Mutating a minibinder against HxlR

The target is the HTH-type transcriptional activator HxlR from Bacteroidota.

Target sequence: MRKESSANLENETILRDYCQAMKTLQLFSGRWKISILFAIYSSVKTYTELKSLLPNVSDRMLAKQLNELITDRLLEKEKTKTTSSYRLTSRGRNICKLLELLRTFEDEKS

Starting sequence of the 93-residue minibinder: NGEEESESEEEREMDRRLRRQFVEIAKRLYEARKGRMSDDEKEMMELLIELGERGVLSARTIAMYLGVYFRGASPELVRKLADTLRDIRADAQ

Backbone model:
């Protein structure tokens, strides 16, 4: 094991604590939200279109994720007589811009 | 339905707890590294902490910004990330 300065030790401790919090975050429900946001970022989507784009998601889980995104003000729901459509808010678009930047970054690092 | 509402409240409480953890991590990182941060990195970190404390950002969003910093984002990417935080702050009003 290499000796490190106290500044380097604090940086390692910070990163360790970040990784531990990330493990907890990944166990926490919500993995569909990023996929939902990206799907709607390309164009307004109906519930049925989102369901077909997200294999293995249940109706209960998809409705839950969409409601949480609306509560967080990332999506708006538009109802018609026959269907519901979802569009991004300005805040949702800003999150999607972030996600695009991160995807490009990960591609460059691989 | 009561179980679903209870699960949703538990998930919201977990997100609030994780958000506090990531905000604390961001504060520690800022204090440890601010003397070596660029102006854009400082602005990104300051906005991240402010918006995280206000509850504007989810735990996942804060974690994504921190992850990019830990992986060594270019100065151009850091500037763009700070811009996204400014936009989010503007929308929070």
């Amino acid at each position: 094991m290499r000796k490190e300065s106290s500044a380097n030790l604090e940086n390692e401790t910070i990163l360790r604590d970040y990784c531990q919090a990330m493990k907890t975050l990944q166990l926490f429900s919500g993995r569909w939200k990023i996929s939902i946001l990206f799907a709607i970022y390309s164009s307004v989507k109906t519930y049925t279109e989102l369901k077909s784009l997200l294999p293995n998601v249940s109706d209960r889980m998809l409705a839950k994720q969409l409601n949480e995104l609306i509560t967080d003000r990332l999506l708006e729901k538009e109802k018609t007589k026959t269907t519901s459509s979802y569009r991004l808010t300005s805040r949702g678009r800003n999150i999607c811009k972030l996600l695009e930047l991160l995807r490009t970054f990960e591609d460059e690092k691989s | 339905n009561g179980e679903e509402e209870s699960e949703s409240e538990e998930e919201r409480e977990m997100d609030r707890r994780l958000r506090r953890q990531f905000v604390e991590i961001a504060k520690r990182l800022y204090e440890a590294r601010k003397g070596r941060m660029s102006d854009d990195e400082k602005e990104m970190m300051e906005l991240l902490i402010e918006l995280g404390e206000r509850g504007v950002l989810s735990a996942r969003t804060i974690a994504m910004y921190l992850g990019v910093y830990f992986r060594g984002a270019s100065p151009e990417l850091v500037r763009k990330l700070a811009d996204t935080l400014r936009d989010i702050r503007a929308d929070a009003q």

All the structures and binding effects described here come from computed models of the complex, not from measurements.

What happens to predicted affinity when A63T is introduced into the binder? A63, in helix 3, hydrogen bonds through its backbone to the target's Y18. Predicted affinity falls, and the candidate has no reliable placement on the target. Threonine has the same backbone, so the likely trouble is its branched side chain, which takes more room and suits a helix less well. The starting design remains the baseline, the best design so far.

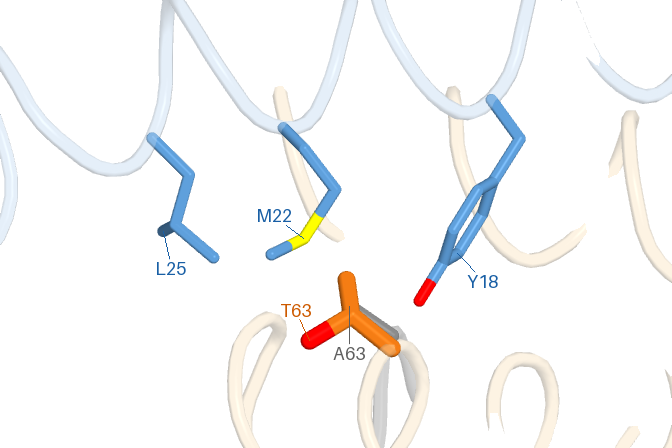
A63T beside target Y18, M22 and L25, with the old side chain in gray, the new one in orange and target residues in blue. Here and below, any dashes link polar atoms that lie close in one sampled model; only those that persist from model to model count as bonds in the text.

Suppose we swap in S8G, R12E and I25L. Would that be an upgrade? Loop residue S8 grazes target E68, while in helix 1, R12 brushes target T71 and D72, and I25 rests against target D17 and Y18. No, the prediction is a downgrade, with no dependable binding mode. Leucine may fit the Y18 surface less well, but the charge reversal or the more flexible loop could equally be responsible.

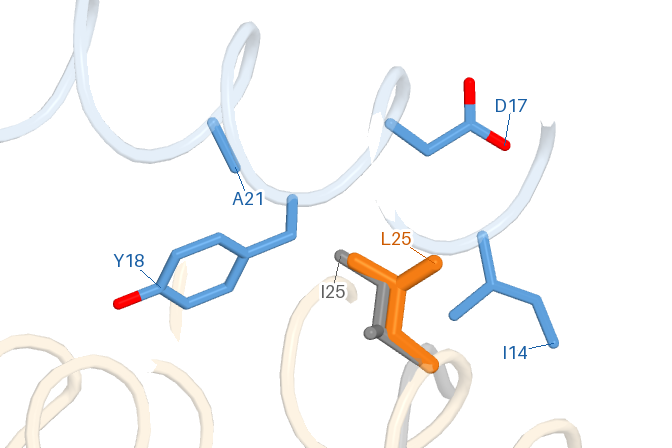
I25L laid onto the earlier design's pose, with target I14, D17, Y18 and A21.

How does predicted affinity change with R60E, R71M and L81I? In helix 3, R60 lies against target L25 and I34, and R71 touches target F105 while forming a salt bridge with E106. In helix 4, L81 meets target L101. Predicted affinity rises, and all three mutations enter the baseline.

E60 keeps the contact with target L25, and I81 the one with L101. M71 stays on target F105, giving up the salt bridge but gaining a hydrogen bond from its backbone to target K109. Elsewhere, binder L29 reaches target I14 and binder Y65 bonds to the target backbone, though binder M64 and V68 lose some packing. Methionine plausibly suits the aromatic face of F105, but no single mutation can take the credit.

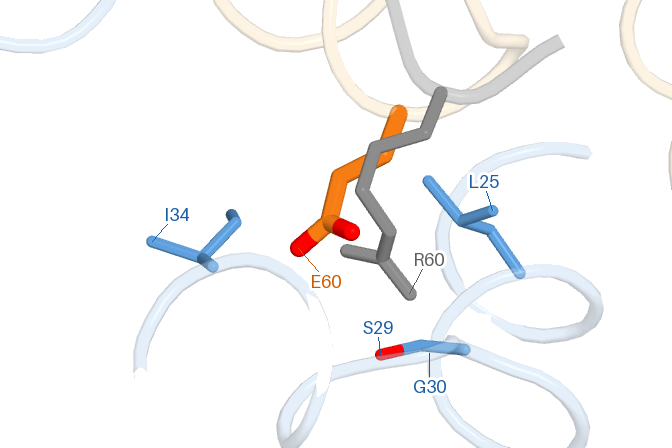
R60E with target L25, S29, G30 and I34.

Would you expect D87N to destabilise the complex? D87, in helix 4, makes only glancing contact with target N94. Yes, the complex is predicted to be less stable. N87 finds no consistent partner, binder E4 loses its salt bridge to target R60, and binder Y65 loses its bond to the backbone of target L102. The negative charge may help indirectly, but the local contacts do not explain the drop.

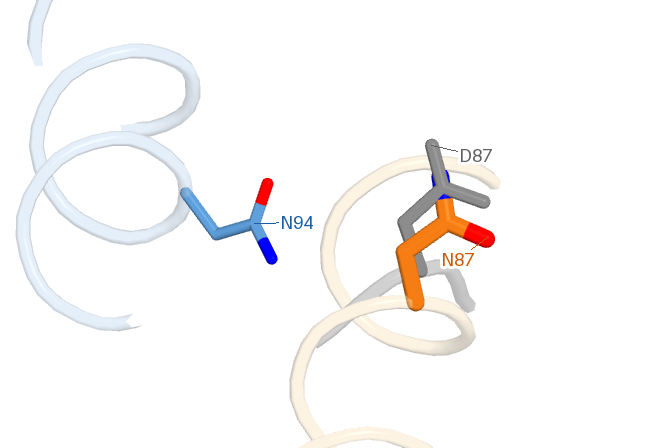
D87N next to target N94.

Where does a candidate with E7V, R12A and L66N land relative to the baseline? Loop residue E7 has no regular partner, R12 now forms a salt bridge with target D72, and L66 in helix 3 leans on target Y18. It lands far below in the predictions, without a convincing pose. Placing a polar amide against the aromatic ring could be costly, as could removing the salt bridge, and the effects cannot be separated.

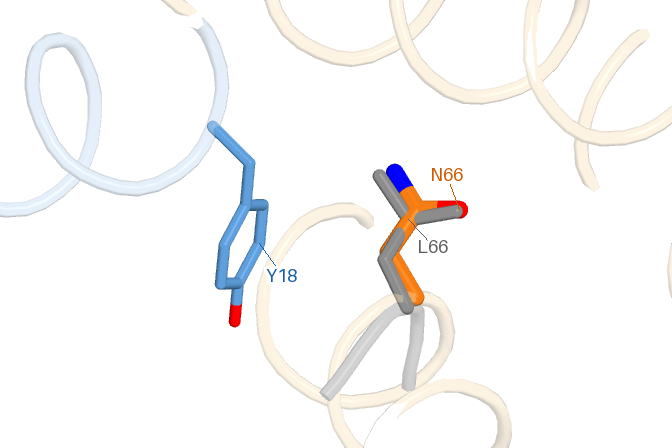
L66N laid onto the earlier design's pose, beside target Y18.

Which is predicted to bind more strongly, the baseline or a candidate with M14F, E60W and Y65K? M14, in helix 1, touches target F28, and E60 touches target L25. Y65, in helix 3, nestles against target L98 and L102 and hydrogen bonds to their backbones. The baseline is predicted to bind far more strongly.

The candidate shifts on the target. F14 still meets F28, while W60 reaches target K33, I34, L37, L69 and L74 and bonds to D72. K65 ends up near the like-charged target R91, and binder E11 loses its salt bridge to target K64. Tryptophan's new contacts apparently cannot make up for what is disturbed elsewhere.

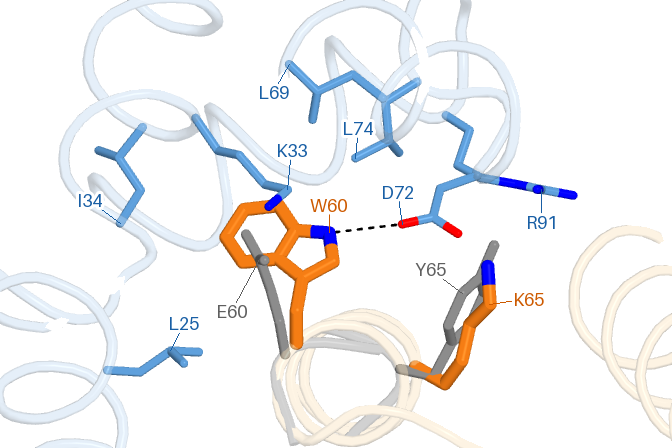
E60W and Y65K, with the old binder laid onto the new pose, among target L25, K33, I34, L69, D72, L74 and R91.

What does S74V do to the computed affinity? S74 sits in the loop between helices 3 and 4, where its side chain and backbone both hydrogen bond to target E108. Predicted affinity falls sharply, and the binder's placement becomes uncertain. Valine has no hydroxyl to offer, and its branched shape may also distort the turn that positions the two helices.

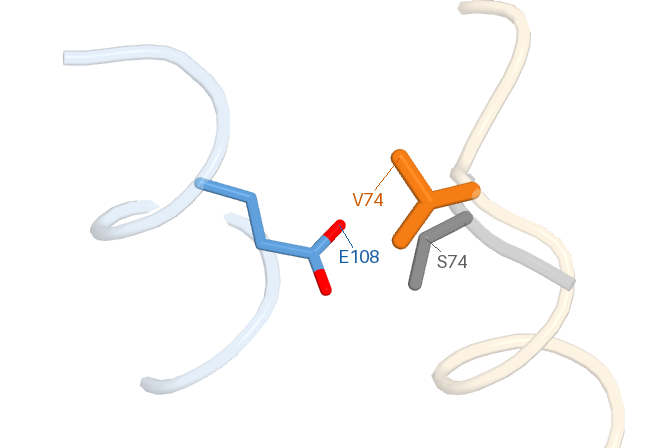
S74V laid onto the earlier design's pose, beside target E108.

Would swapping in E60Q be an upgrade? The binder's E60 rests on target L25, and glutamine is a neutral side chain of similar shape. No, it is a predicted downgrade. Q60 keeps L25, adds target I34 and hydrogen bonds to target S29, but binder M71 loses its backbone bond to target K109. Since the extra contacts bring no net benefit, the negative charge itself may be useful, perhaps because target R31 and K33 lie in this region.

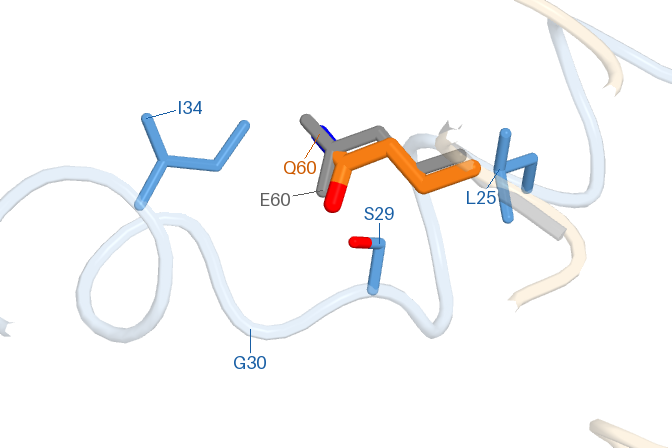
E60Q with target L25, S29, G30 and I34.

What change in predicted affinity follows from L66M? This alters only the leucine lying against target Y18. Predicted affinity drops steeply, and no trustworthy pose emerges. Methionine is hydrophobic too, so greasiness alone seems insufficient. Together with the earlier candidate carrying L66N, this suggests that the ring needs leucine's compact, branched shape.

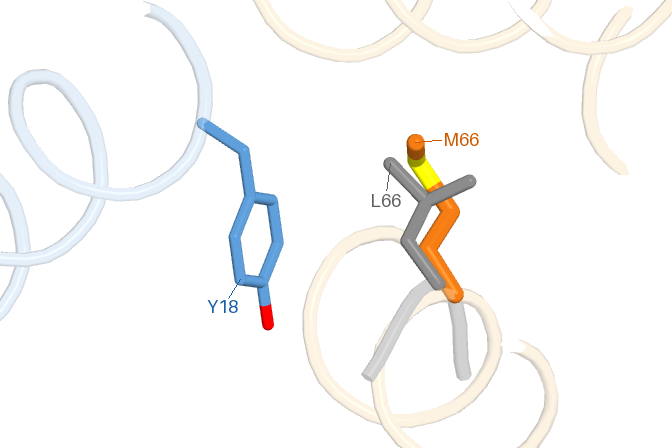
L66M laid onto the earlier design's pose, beside target Y18.

Should F70L, L77Q and K80R destabilise the complex? F70, in helix 3, contacts target L15 and Y18. In helix 4, L77 sits among target L101, T104, F105 and E108, and K80 lies along L101. No, predicted stability stays about the same, and the baseline is kept.

The pose does move. L70 holds on to target L15 and Y18, Q77 goes to target L98, and R80 just brushes target N94. Binder E60 now touches target R31 and bonds to the backbones of W32 and K33, while binder E4 and E11 lose their salt bridges. These gains and losses may roughly cancel.

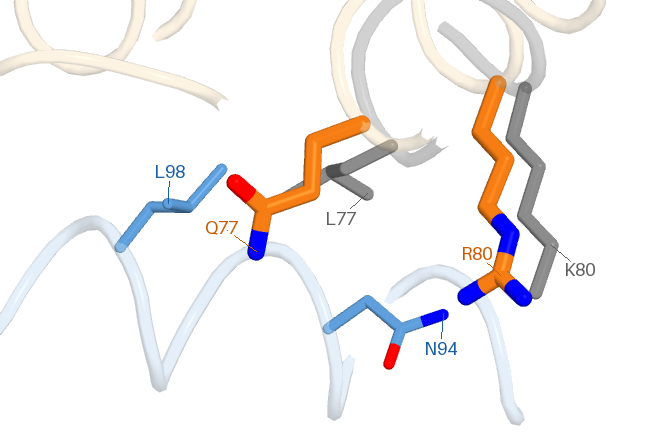
L77Q and K80R, with the old binder laid onto the new pose, near target N94 and L98.

Where does the combination of S8E, F70L and L77F land? S8 skims target K64 and E68, F70 covers target L15 and Y18, and L77 fills the patch around target L101 and F105. Its predicted binding is far below the baseline's, with no settled pose. F70L was tolerated in the previous combination, which casts some suspicion on crowding by F77 or repulsion between E8 and target E68, though neither is tested alone.

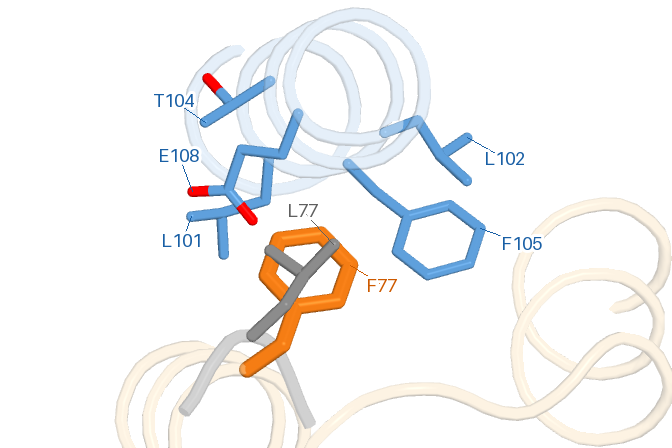
L77F with target L101, L102, T104, F105 and E108.

Rank L77H against the baseline: which is predicted to bind more strongly? Here the leucine touching target L101, T104, F105 and E108 is the only residue changed. The baseline is much stronger in the predictions. H77 makes no lasting target contact, and the salt bridge from binder E4 to target R60 disappears. A rigid, more polar ring is probably a poor match for this largely hydrophobic patch. Glutamine was tolerated here, but only alongside other mutations and in a shifted pose.

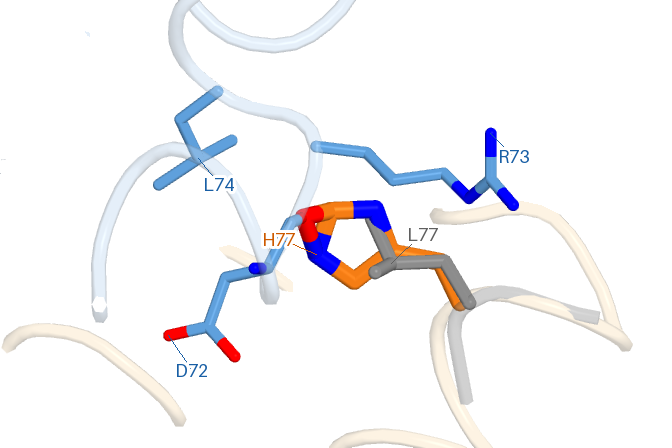
L77H, with the old binder laid onto the new pose, and target D72, R73 and L74.

What happens to the modelled affinity with I81S? I81, a turn further along helix 4, presses against target L101. Predicted affinity falls a long way, and the binder cannot be placed reliably. Small, polar serine probably leaves a gap where leucine or isoleucine supplied hydrophobic bulk, and it may weaken the helix too.

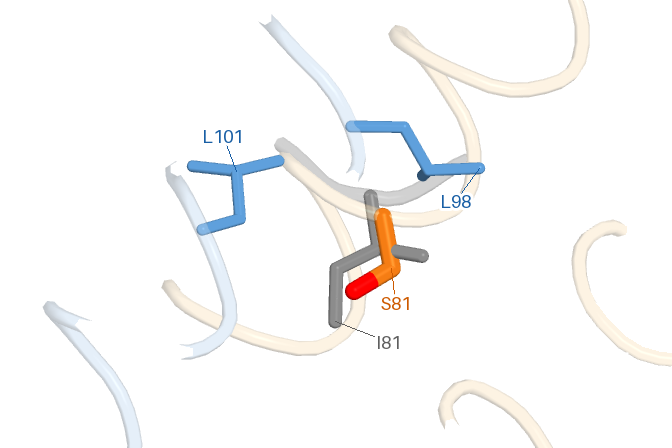
I81S laid onto the earlier design's pose, with target L98 and L101.

Suppose Y65W goes in. Is that an upgrade? Y65 lies against target L98 and L102, with its hydroxyl bonding to their backbones. No, it is a large predicted downgrade, leaving no clear binding mode. Tryptophan both removes the hydroxyl and adds bulk, so either lost bonding or crowding against the target helix could explain it.

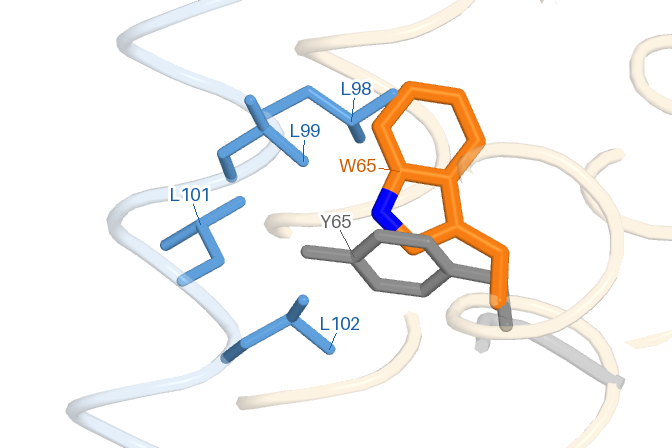
Y65W laid onto the earlier design's pose, with target L98, L99, L101 and L102.

How does predicted affinity respond to Y65V? The same tyrosine on target L98 and L102 now gives way to a small aliphatic side chain. Predicted affinity rises, and Y65V joins the baseline.

V65 touches target L102 without the old hydrogen bonds. Binder V68 regains target L102, I81 reaches target L98, and D91 meets target R91. A smaller hydrophobic residue probably lets its neighbours settle closer, which points to bulk as tryptophan's problem and fits lysine's poor showing in combination. Binder G72 and S74 lose their bonds to target K109 and E108, hinting that S74V did more than break hydrogen bonds.

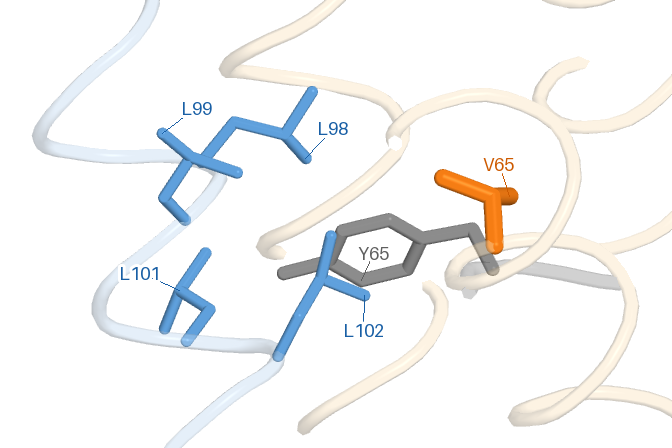
Y65V with target L98, L99, L101 and L102.

Would you expect M64R to destabilise the complex? M64, in helix 3, makes a hydrophobic contact with target L102. No, the complex is predicted to be more stable, and M64R is kept. R64 still lies against L102 and adds a salt bridge to target E106, the former partner of binder R71, while V65 picks up target L98. Arginine seems to suit this edge of the patch because its carbon stem can pack like methionine while its charged tip reaches the glutamate.

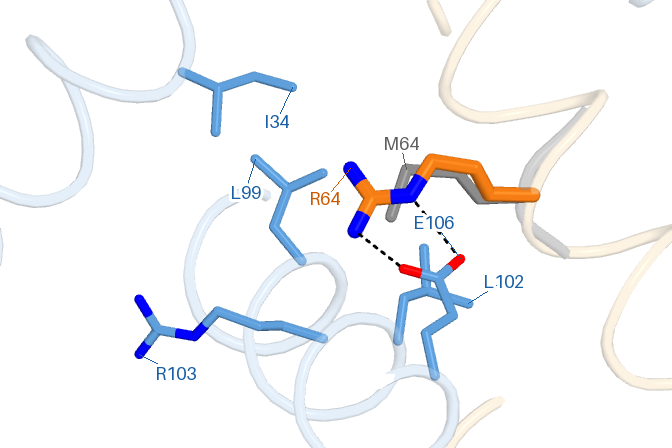
M64R with target I34, L99, L102, R103 and E106.

That candidate is the best overall. It carries R60E, M64R, Y65V, R71M and L81I, has a confidently modelled interface, and is predicted to bind far better than the starting design.

Final sequence: NGEEESESEEEREMDRRLRRQFVEIAKRLYEARKGRMSDDEKEMMELLIELGERGVLSAETIARVLGVYFMGASPELVRKIADTLRDIRADAQ

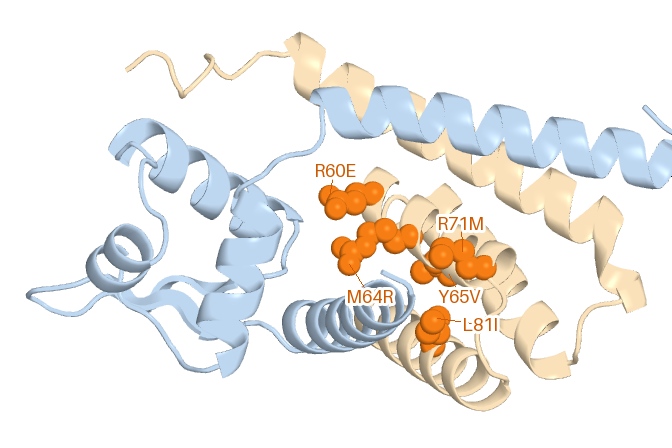
The whole final complex, with the target in pale blue, the binder in pale orange and side chains that differ from the start as orange spheres.

So what does this target want from a binder? The predictions favor well-fitted cover for two hydrophobic surfaces. On the first, running from target I14 through Y18 to F28, the binder places M14, L18, F22, I25, L29, L66 and F70. Near target Y18, leucine is preferred to methionine at binder position 66, and alanine to threonine at 63. On the second, around target L98, L101, L102 and F105, the binder uses V65, V68, M71, L77, I81 and I88. Here the predictions favor a small hydrophobic side chain at 65, leucine at 77 and aliphatic bulk at 81.

Around these surfaces, the favored binder residues are glutamate at 60, arginine at 64 to reach target E106, serine at 74 and aspartate at 87. The final model also pairs binder R28 with target E10 and D17, binder E11 with target K64, and binder D91 with target S90 and N94, although no mutation tests those binder positions. The predictions argue against oversized rings at 65, histidine at 77, serine at 81, and neutralising the acids at 60 and 87. They also caution against judging a side chain by its own contacts, since one that touches less can let the whole interface fit better.